# Shaping a minibinder against a peroxiredoxin

A threonine stands at the middle of this site on a peroxiredoxin, a small polar residue on a helix rich in isoleucine and other nonpolar side chains. A loop and strands bearing phenylalanines complete the surface, which a helical, 68-residue minibinder meets mainly through its third and fourth helices.

Target: MAEKCGIICNGTEPKNVYPTFIIGSTAASLGYEVVLFFIPGGGKAMEKGFLEEMSKAHENMPDLLDMLEAIKETGGKILTCELVTKLGIVKKEDLRDDTRIVSAAEFLGEIAGADITFAF

Starting binder: DKNREEYKKLIEDYRSGKISREEAIKRLKELIKKEPDPKFAFKMYAQLVVLTNDNEAIEDLIEFILSN

Predicted complex (target, then binder):
Amino acid sequence: MAEKCGIICNGTEPKNVYPTFIIGSTAASLGYEVVLFFIPGGGKAMEKGFLEEMSKAHENMPDLLDMLEAIKETGGKILTCELVTKLGIVKKEDLRDDTRIVSAAEFLGEIAGADITFAF
Amino acid sequence: DKNREEYKKLIEDYRSGKISREEAIKRLKELIKKEPDPKFAFKMYAQLVVLTNDNEAIEDLIEFILSN
């Protein structure tokens, strides 16, 4: 079975968002099954336009959208905790199309047996 | 250019089992010191985090992000 890398993002600042995608895309390039999970503190990062605006604002950083696509191309999963919508942090219709809303139980099922995990 | 070729070979050697995890970590740290392009250095720092899975490597990556 492929090794798994699970990453939780609980913030919306560059210090939260960039390590999530940099480590995630790197793990994907090494052959890890990558699962990203955005919980309420990081939920705004999955709002339409957020990653695009952050990427434009930080030209010296790796491109967030390129890293997102790299993760997706390896079959990586981009998950958003259902509490992000239930608590009104981001409306369901305002979430980007490439994230899937899941419960905590669903997330744990997706990363079961993960070899490495990170939280930012 | 030469540093990036060494990085690619390092990763290939590690994935193929030619070198141990510990040897890969040692060589990667040396390459990070020599890498002039910060965009490529982010990749090397992330690689180190994945190989070591330790707090020091994570802190180094975060500090590098904040400095750029």
């Amino acid at each position: 079975m492929a090794e798994k890398c699970g990453i939780i993002c609980n913030g919306t600042e560059p210090k939260n968002v960039y390590p999530t995608f940099i480590i995630g895309s790197t793990a994907a390039s090494l052959g890890y099954e990558v699962v990203l999970f955005f919980i309420p503190g990081g939920g705004k990062a999955m709002e339409k336009g957020f990653l695009e605006e952050m990427s434009k604002a930080h030209e010296n950083m790796p491109d967030l959208l390129d890293m997102l696509e790299a993760i997706k191309e390896t079959g990586g999963k981009i998950l958003t905790c259902e509490l992000v919508t239930k608590l009104g942090i981001v409306k369901k219709e305002d979430l980007r199309d490439d994230t899937r809303i899941v419960s905590a139980a669903e997330f744990l099922g997706e990363i079961a047996g993960a070899d490495i995990t990170f939280a930012f | 250019d030469k540093n990036r070729e060494e990085y690619k070979k390092l990763i290939e050697d590690y994935r193929s089992g030619k070198i141990s995890r510990e040897e890969a970590i040692k060589r990667l740290k040396e390459l990070i010191k020599k890498e002039p392009d910060p965009k490529f250095a982010f990749k090397m720092y992330a690689q180190l985090v994945v190989l070591t899975n330790d707090n020091e490597a994570i802190e180094d990556l975060i500090e590098f992000i904040l400095s750029n």

All structures and binding effects here are predicted by computation, and none is measured. Each design makes one swap in the current lead, initially the starting binder, and is compared with it.

## Design 1: Ala46Gly

Q: What happens when Ala46Gly removes a methyl group from the binder's third helix?

A: The swap is expected to enhance affinity. Ala46 rests against target Ile22, Ile23 and the central threonine, Thr26, whereas glycine only grazes Ile22 and Thr26. Binder Val50 now reaches target Ala27, and binder Leu61 reaches Pro19 and Ile22, although binder Ile65 loses Ile22. Removing the methyl may let the helices settle closer. This becomes the current lead.

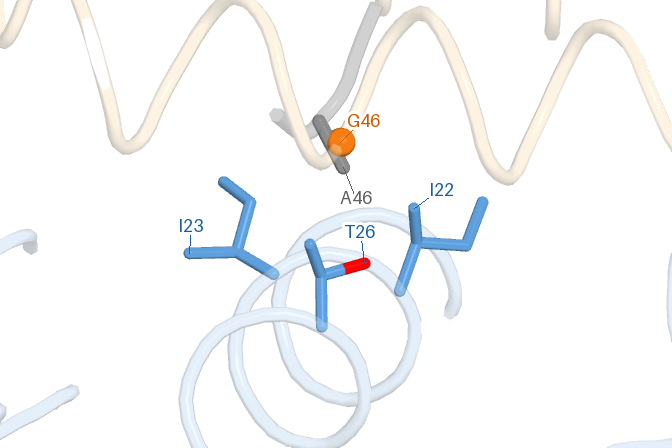
Ala46Gly beside target Ile22, Ile23 and Thr26, with the old side chain gray, the new one orange and target residues blue. Dashes in these pictures mark polar contacts in a single prediction; the discussion ignores those that don't recur across predictions.

## Design 2: Lys39Tyr

Q: How does Lys39Tyr fare near the start of the third helix?

A: It brings a predicted loss. Lysine lies along Asn60 and Met61 in the target's loop, while tyrosine trades both for Pro62. A rigid, neutral ring may suit this acidic stretch less than a flexible, positive chain. Lys39 stays.

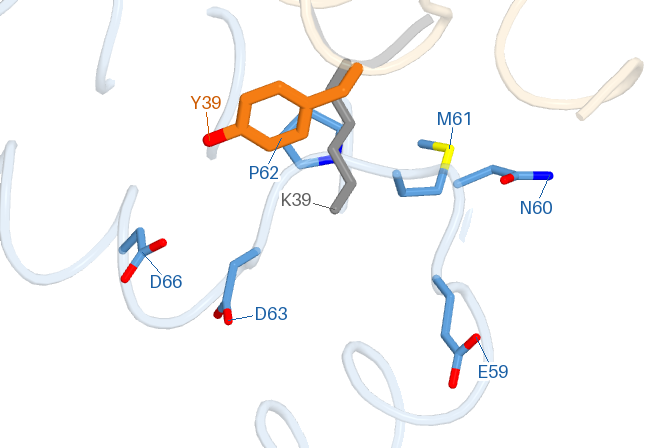
Lys39Tyr with the target segment around Asn60, Met61 and Pro62.

## Design 3: Lys39Arg

Q: What about Lys39Arg, which keeps the positive charge?

A: Predicted affinity is about the same. Arginine retains target Asn60 and hydrogen-bonds to the Met61 backbone. Elsewhere, binder Ile11 meets target Leu30, and binder Gly46 and Gln47 hydrogen-bond to Thr26, with no net benefit. Either long, basic side chain seems acceptable, and the current lead stands.

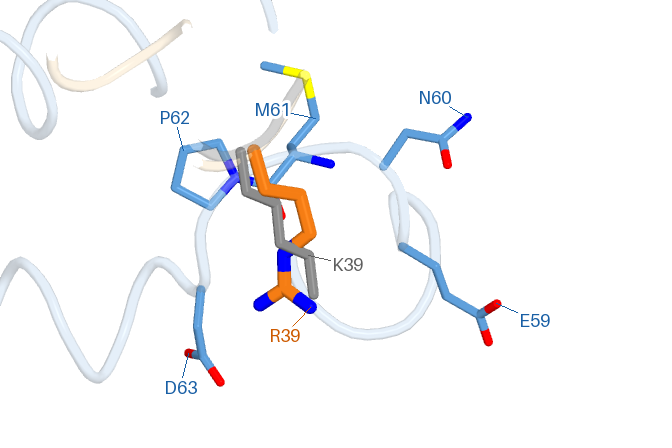
Lys39Arg near target Glu59, Asn60, Met61 and Asp63.

## Design 4: Val50Ala

Q: What follows when Val50Ala trims a side chain late in the third helix?

A: A large loss is predicted. Valine nestles among target Ala27, Leu30 and Tyr32, and alanine is probably too short to fill that hydrophobic hollow. The variant has no reliable modelled placement, so its contacts are unknown. Val50 is kept.

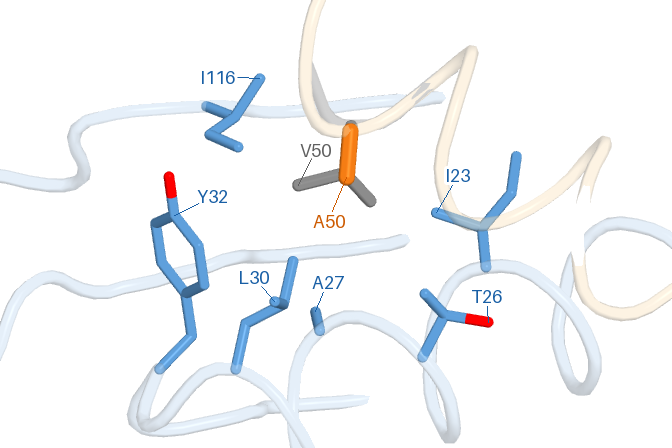
Val50Ala with target Ala27, Leu30, Tyr32 and their neighbours.

## Design 5: Ile58Arg

Q: How does the fourth helix respond to Ile58Arg?

A: This swap is expected to reduce affinity. Isoleucine covers target Phe118 and Phe120, but arginine holds only Phe118. A charged group is probably a poor partner for this aromatic patch. The additions at binder Ile11, Gly46 and Gln47 seen in Design 3 recur without compensating, and Ile58 remains.

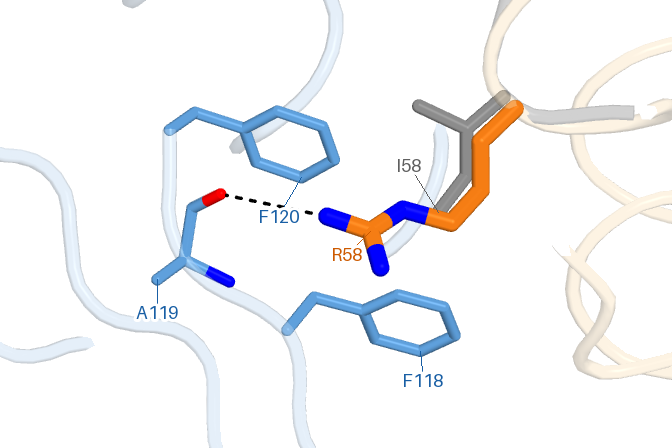
Ile58Arg against target Phe118, Ala119 and Phe120.

## Design 6: Lys43Arg

Q: Does Lys43Arg, midway along the third helix, make a difference?

A: No appreciable change in affinity is predicted. Both side chains merely brush target Thr26, so exchanging one positive tip for another leaves the interface much as it was. The swap is not adopted.

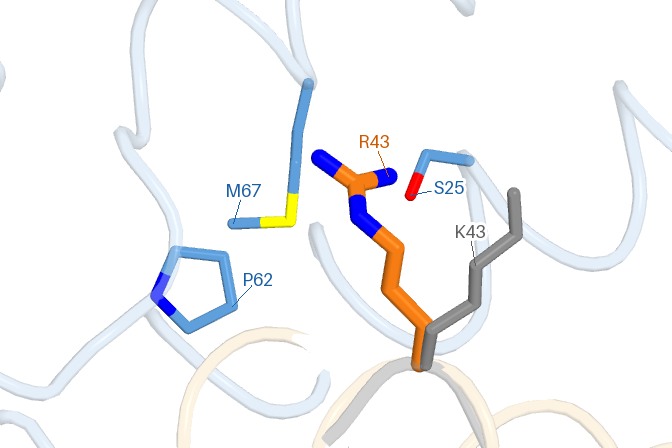
Lys43Arg near target Ser25, Pro62 and Met67.

## Design 7: Phe42Lys

Q: What does Phe42Lys do in the third helix?

A: It is expected to reduce affinity sharply. Phenylalanine sits against target Ile22, Met61 and Pro62, a nonpolar cluster where burying a charge would probably be costly. That reading is tentative, because the variant cannot be placed on the target with confidence. The current lead is unchanged.

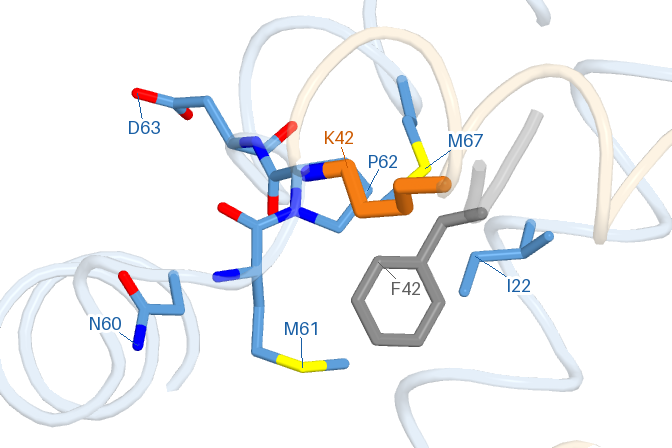
Phe42Lys, with the variant laid onto the earlier design's pose, near target Ile22, Met61 and Pro62.

## Design 8: Arg15Gly

Q: What is the effect of Arg15Gly, which removes a side chain from the first helix?

A: Expected affinity hardly moves. Arginine hydrogen-bonds to the backbone of target Ser29 and leans on Leu30, while glycine makes no lasting contact. These interactions may be worth little at the rim, where water competes for polar groups. The current lead keeps Arg15.

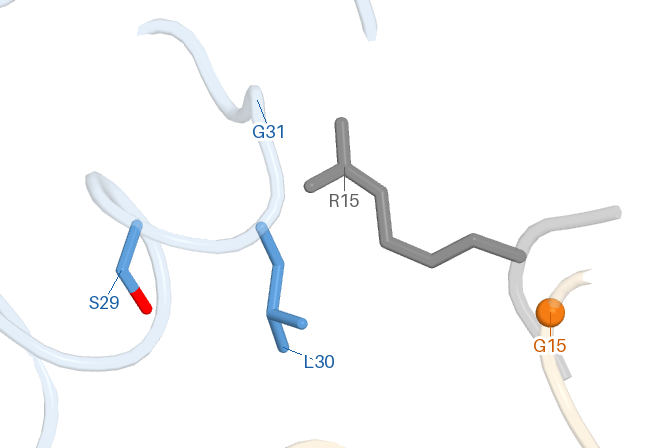
Arg15Gly beside target Ser29, Leu30 and Gly31.

## Design 9: Lys43Phe

Q: How does an aromatic ring fare in the third helix with Lys43Phe?

A: The result is a predicted gain. Where lysine only skims target Thr26, phenylalanine presses against Thr26, Pro62 and Met67. Binder Ile11 and Tyr14 also meet target Leu30, and the Gly46 backbone hydrogen-bonds to Thr26. The benefit could come from covering nonpolar surface, shedding the charge, or both. This design takes over as the current lead.

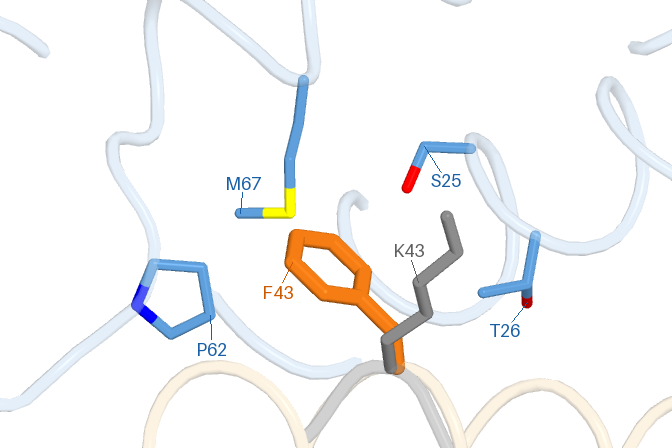
Lys43Phe among target Ser25, Thr26, Pro62 and Met67.

## Design 10: Glu59Gln

Q: What comes of neutralizing a charge on the fourth helix with Glu59Gln?

A: The prediction is essentially unchanged affinity. Neither glutamate nor glutamine keeps a steady contact with the target, so this charge appears to matter little to the interface. Glu59 stays in the binder.

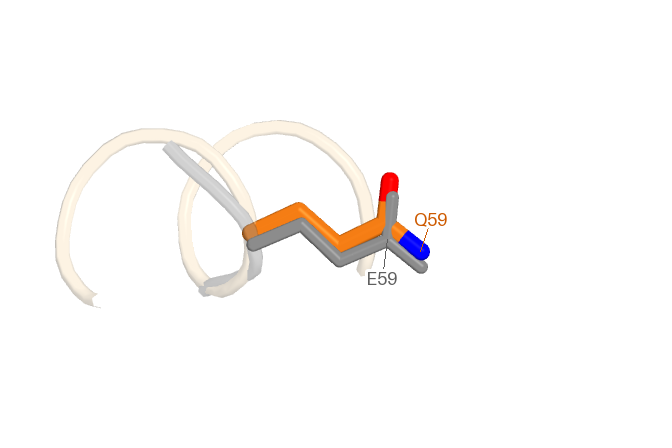
Glu59Gln, with no target residue close enough to be drawn.

## Design 11: Phe43Thr

Q: What if Phe43Thr replaces the new ring with a small polar side chain?

A: Predicted affinity stays roughly level. Threonine gives up target Pro62 and Met67 and scarcely reaches Thr26, so the ring's contacts alone cannot explain Design 9. Since phenylalanine and threonine perform alike, as do lysine and arginine, losing the long, positive side chain may be what counts. Phe43 is retained.

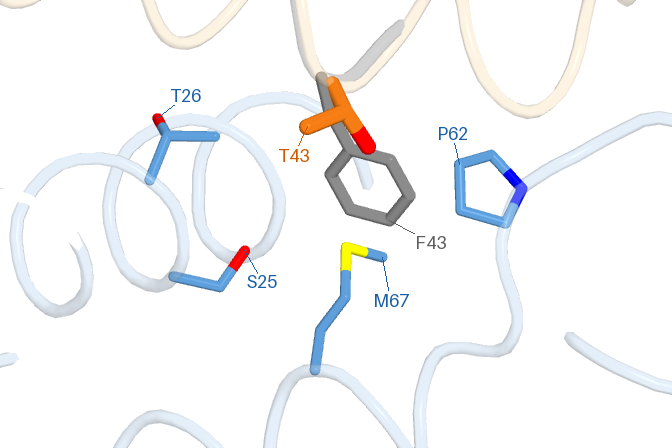
Phe43Thr with target Ser25, Thr26, Pro62 and Met67.

## Design 12: Gln47Thr

Q: Where does Gln47Thr, a shortening within the third helix, leave the binder?

A: It is expected to enhance affinity greatly. In the current lead, glutamine lies against target Thr26 and Leu30 and hydrogen-bonds to Ser29 and the Thr26 backbone. Threonine keeps only the Leu30 contact, so the contacts do not account for the result. Possibly a compact side chain fits more easily, and glutamine's hydrogen bonds fail to repay the cost of pulling its amide out of water. Thr47 joins the current lead.

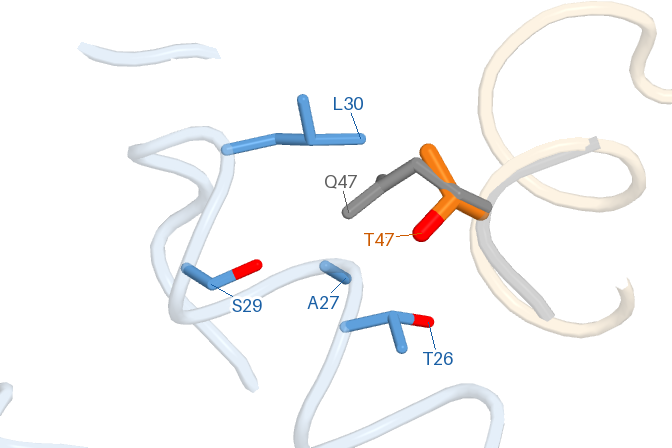
Gln47Thr facing target Thr26, Ala27, Ser29 and Leu30.

## Design 13: Leu61Met

Q: How does Leu61Met, one hydrophobic residue for another, play out in the fourth helix?

A: A loss of affinity is predicted. Leucine touches target Pro19, Ile22 and Ile23. Methionine lets go of Ile22, and binder Ile65 also loses target Tyr18. Leucine's branched shape probably matches this surface better than a slender, flexible chain, and it is kept.

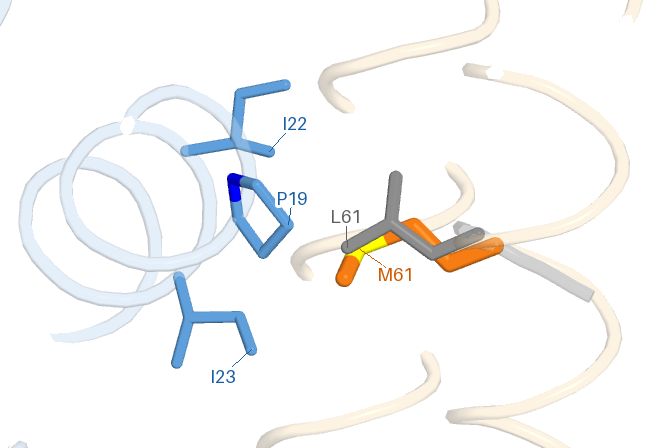
Leu61Met against target Pro19, Ile22 and Ile23.

## Design 14: Pro38Val

Q: What does Pro38Val change at the start of the third helix?

A: The swap is predicted to be about neutral. Proline has no consistent contact here, and valine only just reaches target Asn60, apparently too lightly to matter. Pro38 remains.

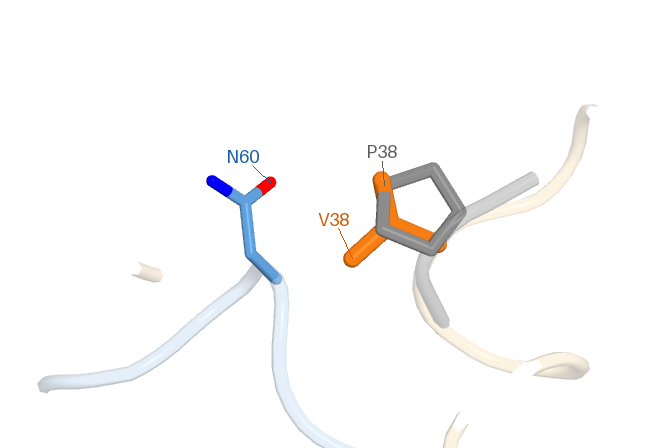
Pro38Val near target Asn60.

## Design 15: Phe42Ala

Q: What happens when Phe42Ala cuts a ring in the third helix down to a methyl group?

A: This gives a predicted gain. Of phenylalanine's target partners, Ile22, Met61 and Pro62, alanine keeps only Pro62. However, binder Phe64 now meets target Met61, binder Pro38 meets Asn60, and the backbone of binder Asn68 hydrogen-bonds to Asn60. Binder Thr47 loses Leu30, and binder Ile62 loses Pro19.

Removing the ring may let the target's loop fit more closely against the binder. The large predicted loss with lysine would then reflect its charge more than the missing ring. Ala42 is carried into the current lead.

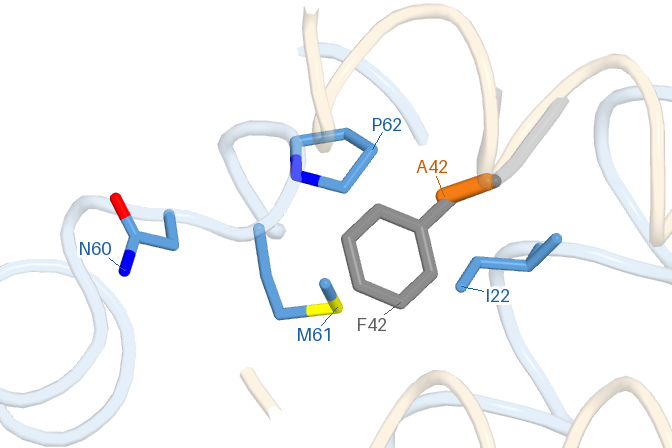
Phe42Ala beside target Ile22, Asn60, Met61 and Pro62.

## Design 16: Arg15Lys

Q: How does the first helix take Arg15Lys?

A: Little or no change in affinity is expected. Lysine preserves the hydrogen bond to the target's Ser29 backbone and the contact with Leu30, though it no longer lies against Ser29. As with glycine, the position seems tolerant. The current lead holds.

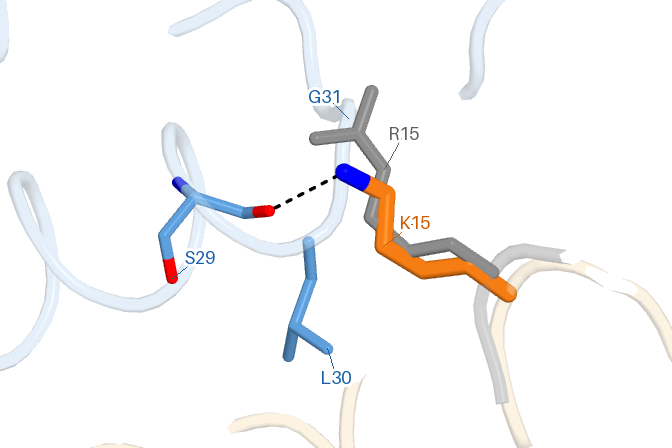
Arg15Lys next to target Ser29, Leu30 and Gly31.

## Design 17: Ala42Val

Q: What results when Ala42Val restores some bulk to the third helix?

A: Neither a clear gain nor a clear loss is predicted. Valine adds target Ile22 and Met61 to alanine's Pro62 contact, and binder Leu66 reaches target Lys15. Meanwhile, binder Leu61 loses Ile22 and binder Phe64 loses Met61. The changes appear to cancel, suggesting that either small nonpolar residue serves. Ala42 stays.

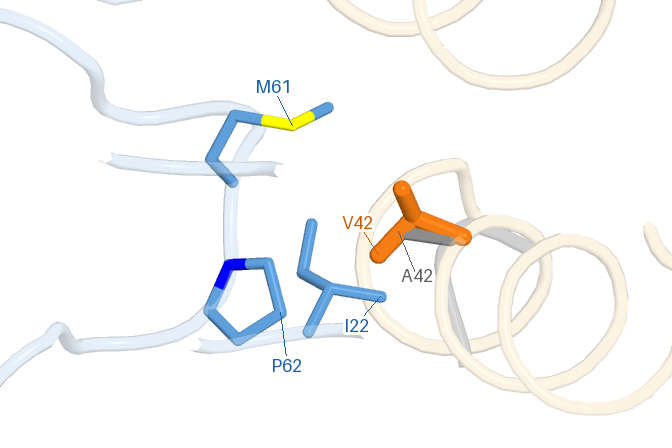
Ala42Val with target Ile22, Met61 and Pro62.

## The final binder

The best overall is Design 15, which combines Phe42Ala, Lys43Phe, Ala46Gly and Gln47Thr. Its interface is modelled with confidence, and it shows a large predicted gain over the starting binder.

Final binder: DKNREEYKKLIEDYRSGKISREEAIKRLKELIKKEPDPKFAAFMYGTLVVLTNDNEAIEDLIEFILSN

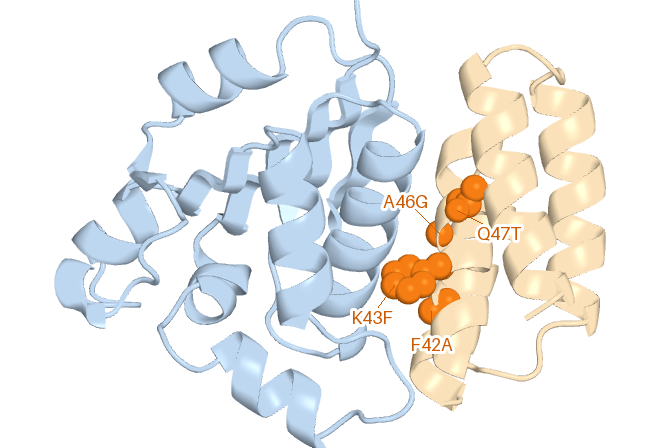
The final complex, with the target pale blue, the binder pale orange and side chains that differ from the start as orange spheres.

## What this target wants

The predictions favor compact residues where the binder's third helix crosses the target: glycine at 46 against Thr26, threonine at 47, and alanine or valine at 42 beside Pro62. At binder position 43, uncharged phenylalanine or threonine is preferred to a long, basic residue.

They also favor branched hydrophobic anchors. Binder Val50 fills the hollow at target Ala27, Leu30 and Tyr32, Ile58 covers Phe118 and Phe120, and Leu61 fits Pro19, Ile22 and Ile23. Binder Val49, Ile62 and Ile65 extend this nonpolar face, though none is varied. Lysine or arginine suits binder position 39, while 15, 38 and 59 tolerate the swaps tried.

The predictions argue against positive charge at binder positions 42 and 58, alanine at 50, tyrosine at 39 and methionine at 61. Here, a close fit appears to matter more than extra hydrogen bonds or side-chain bulk.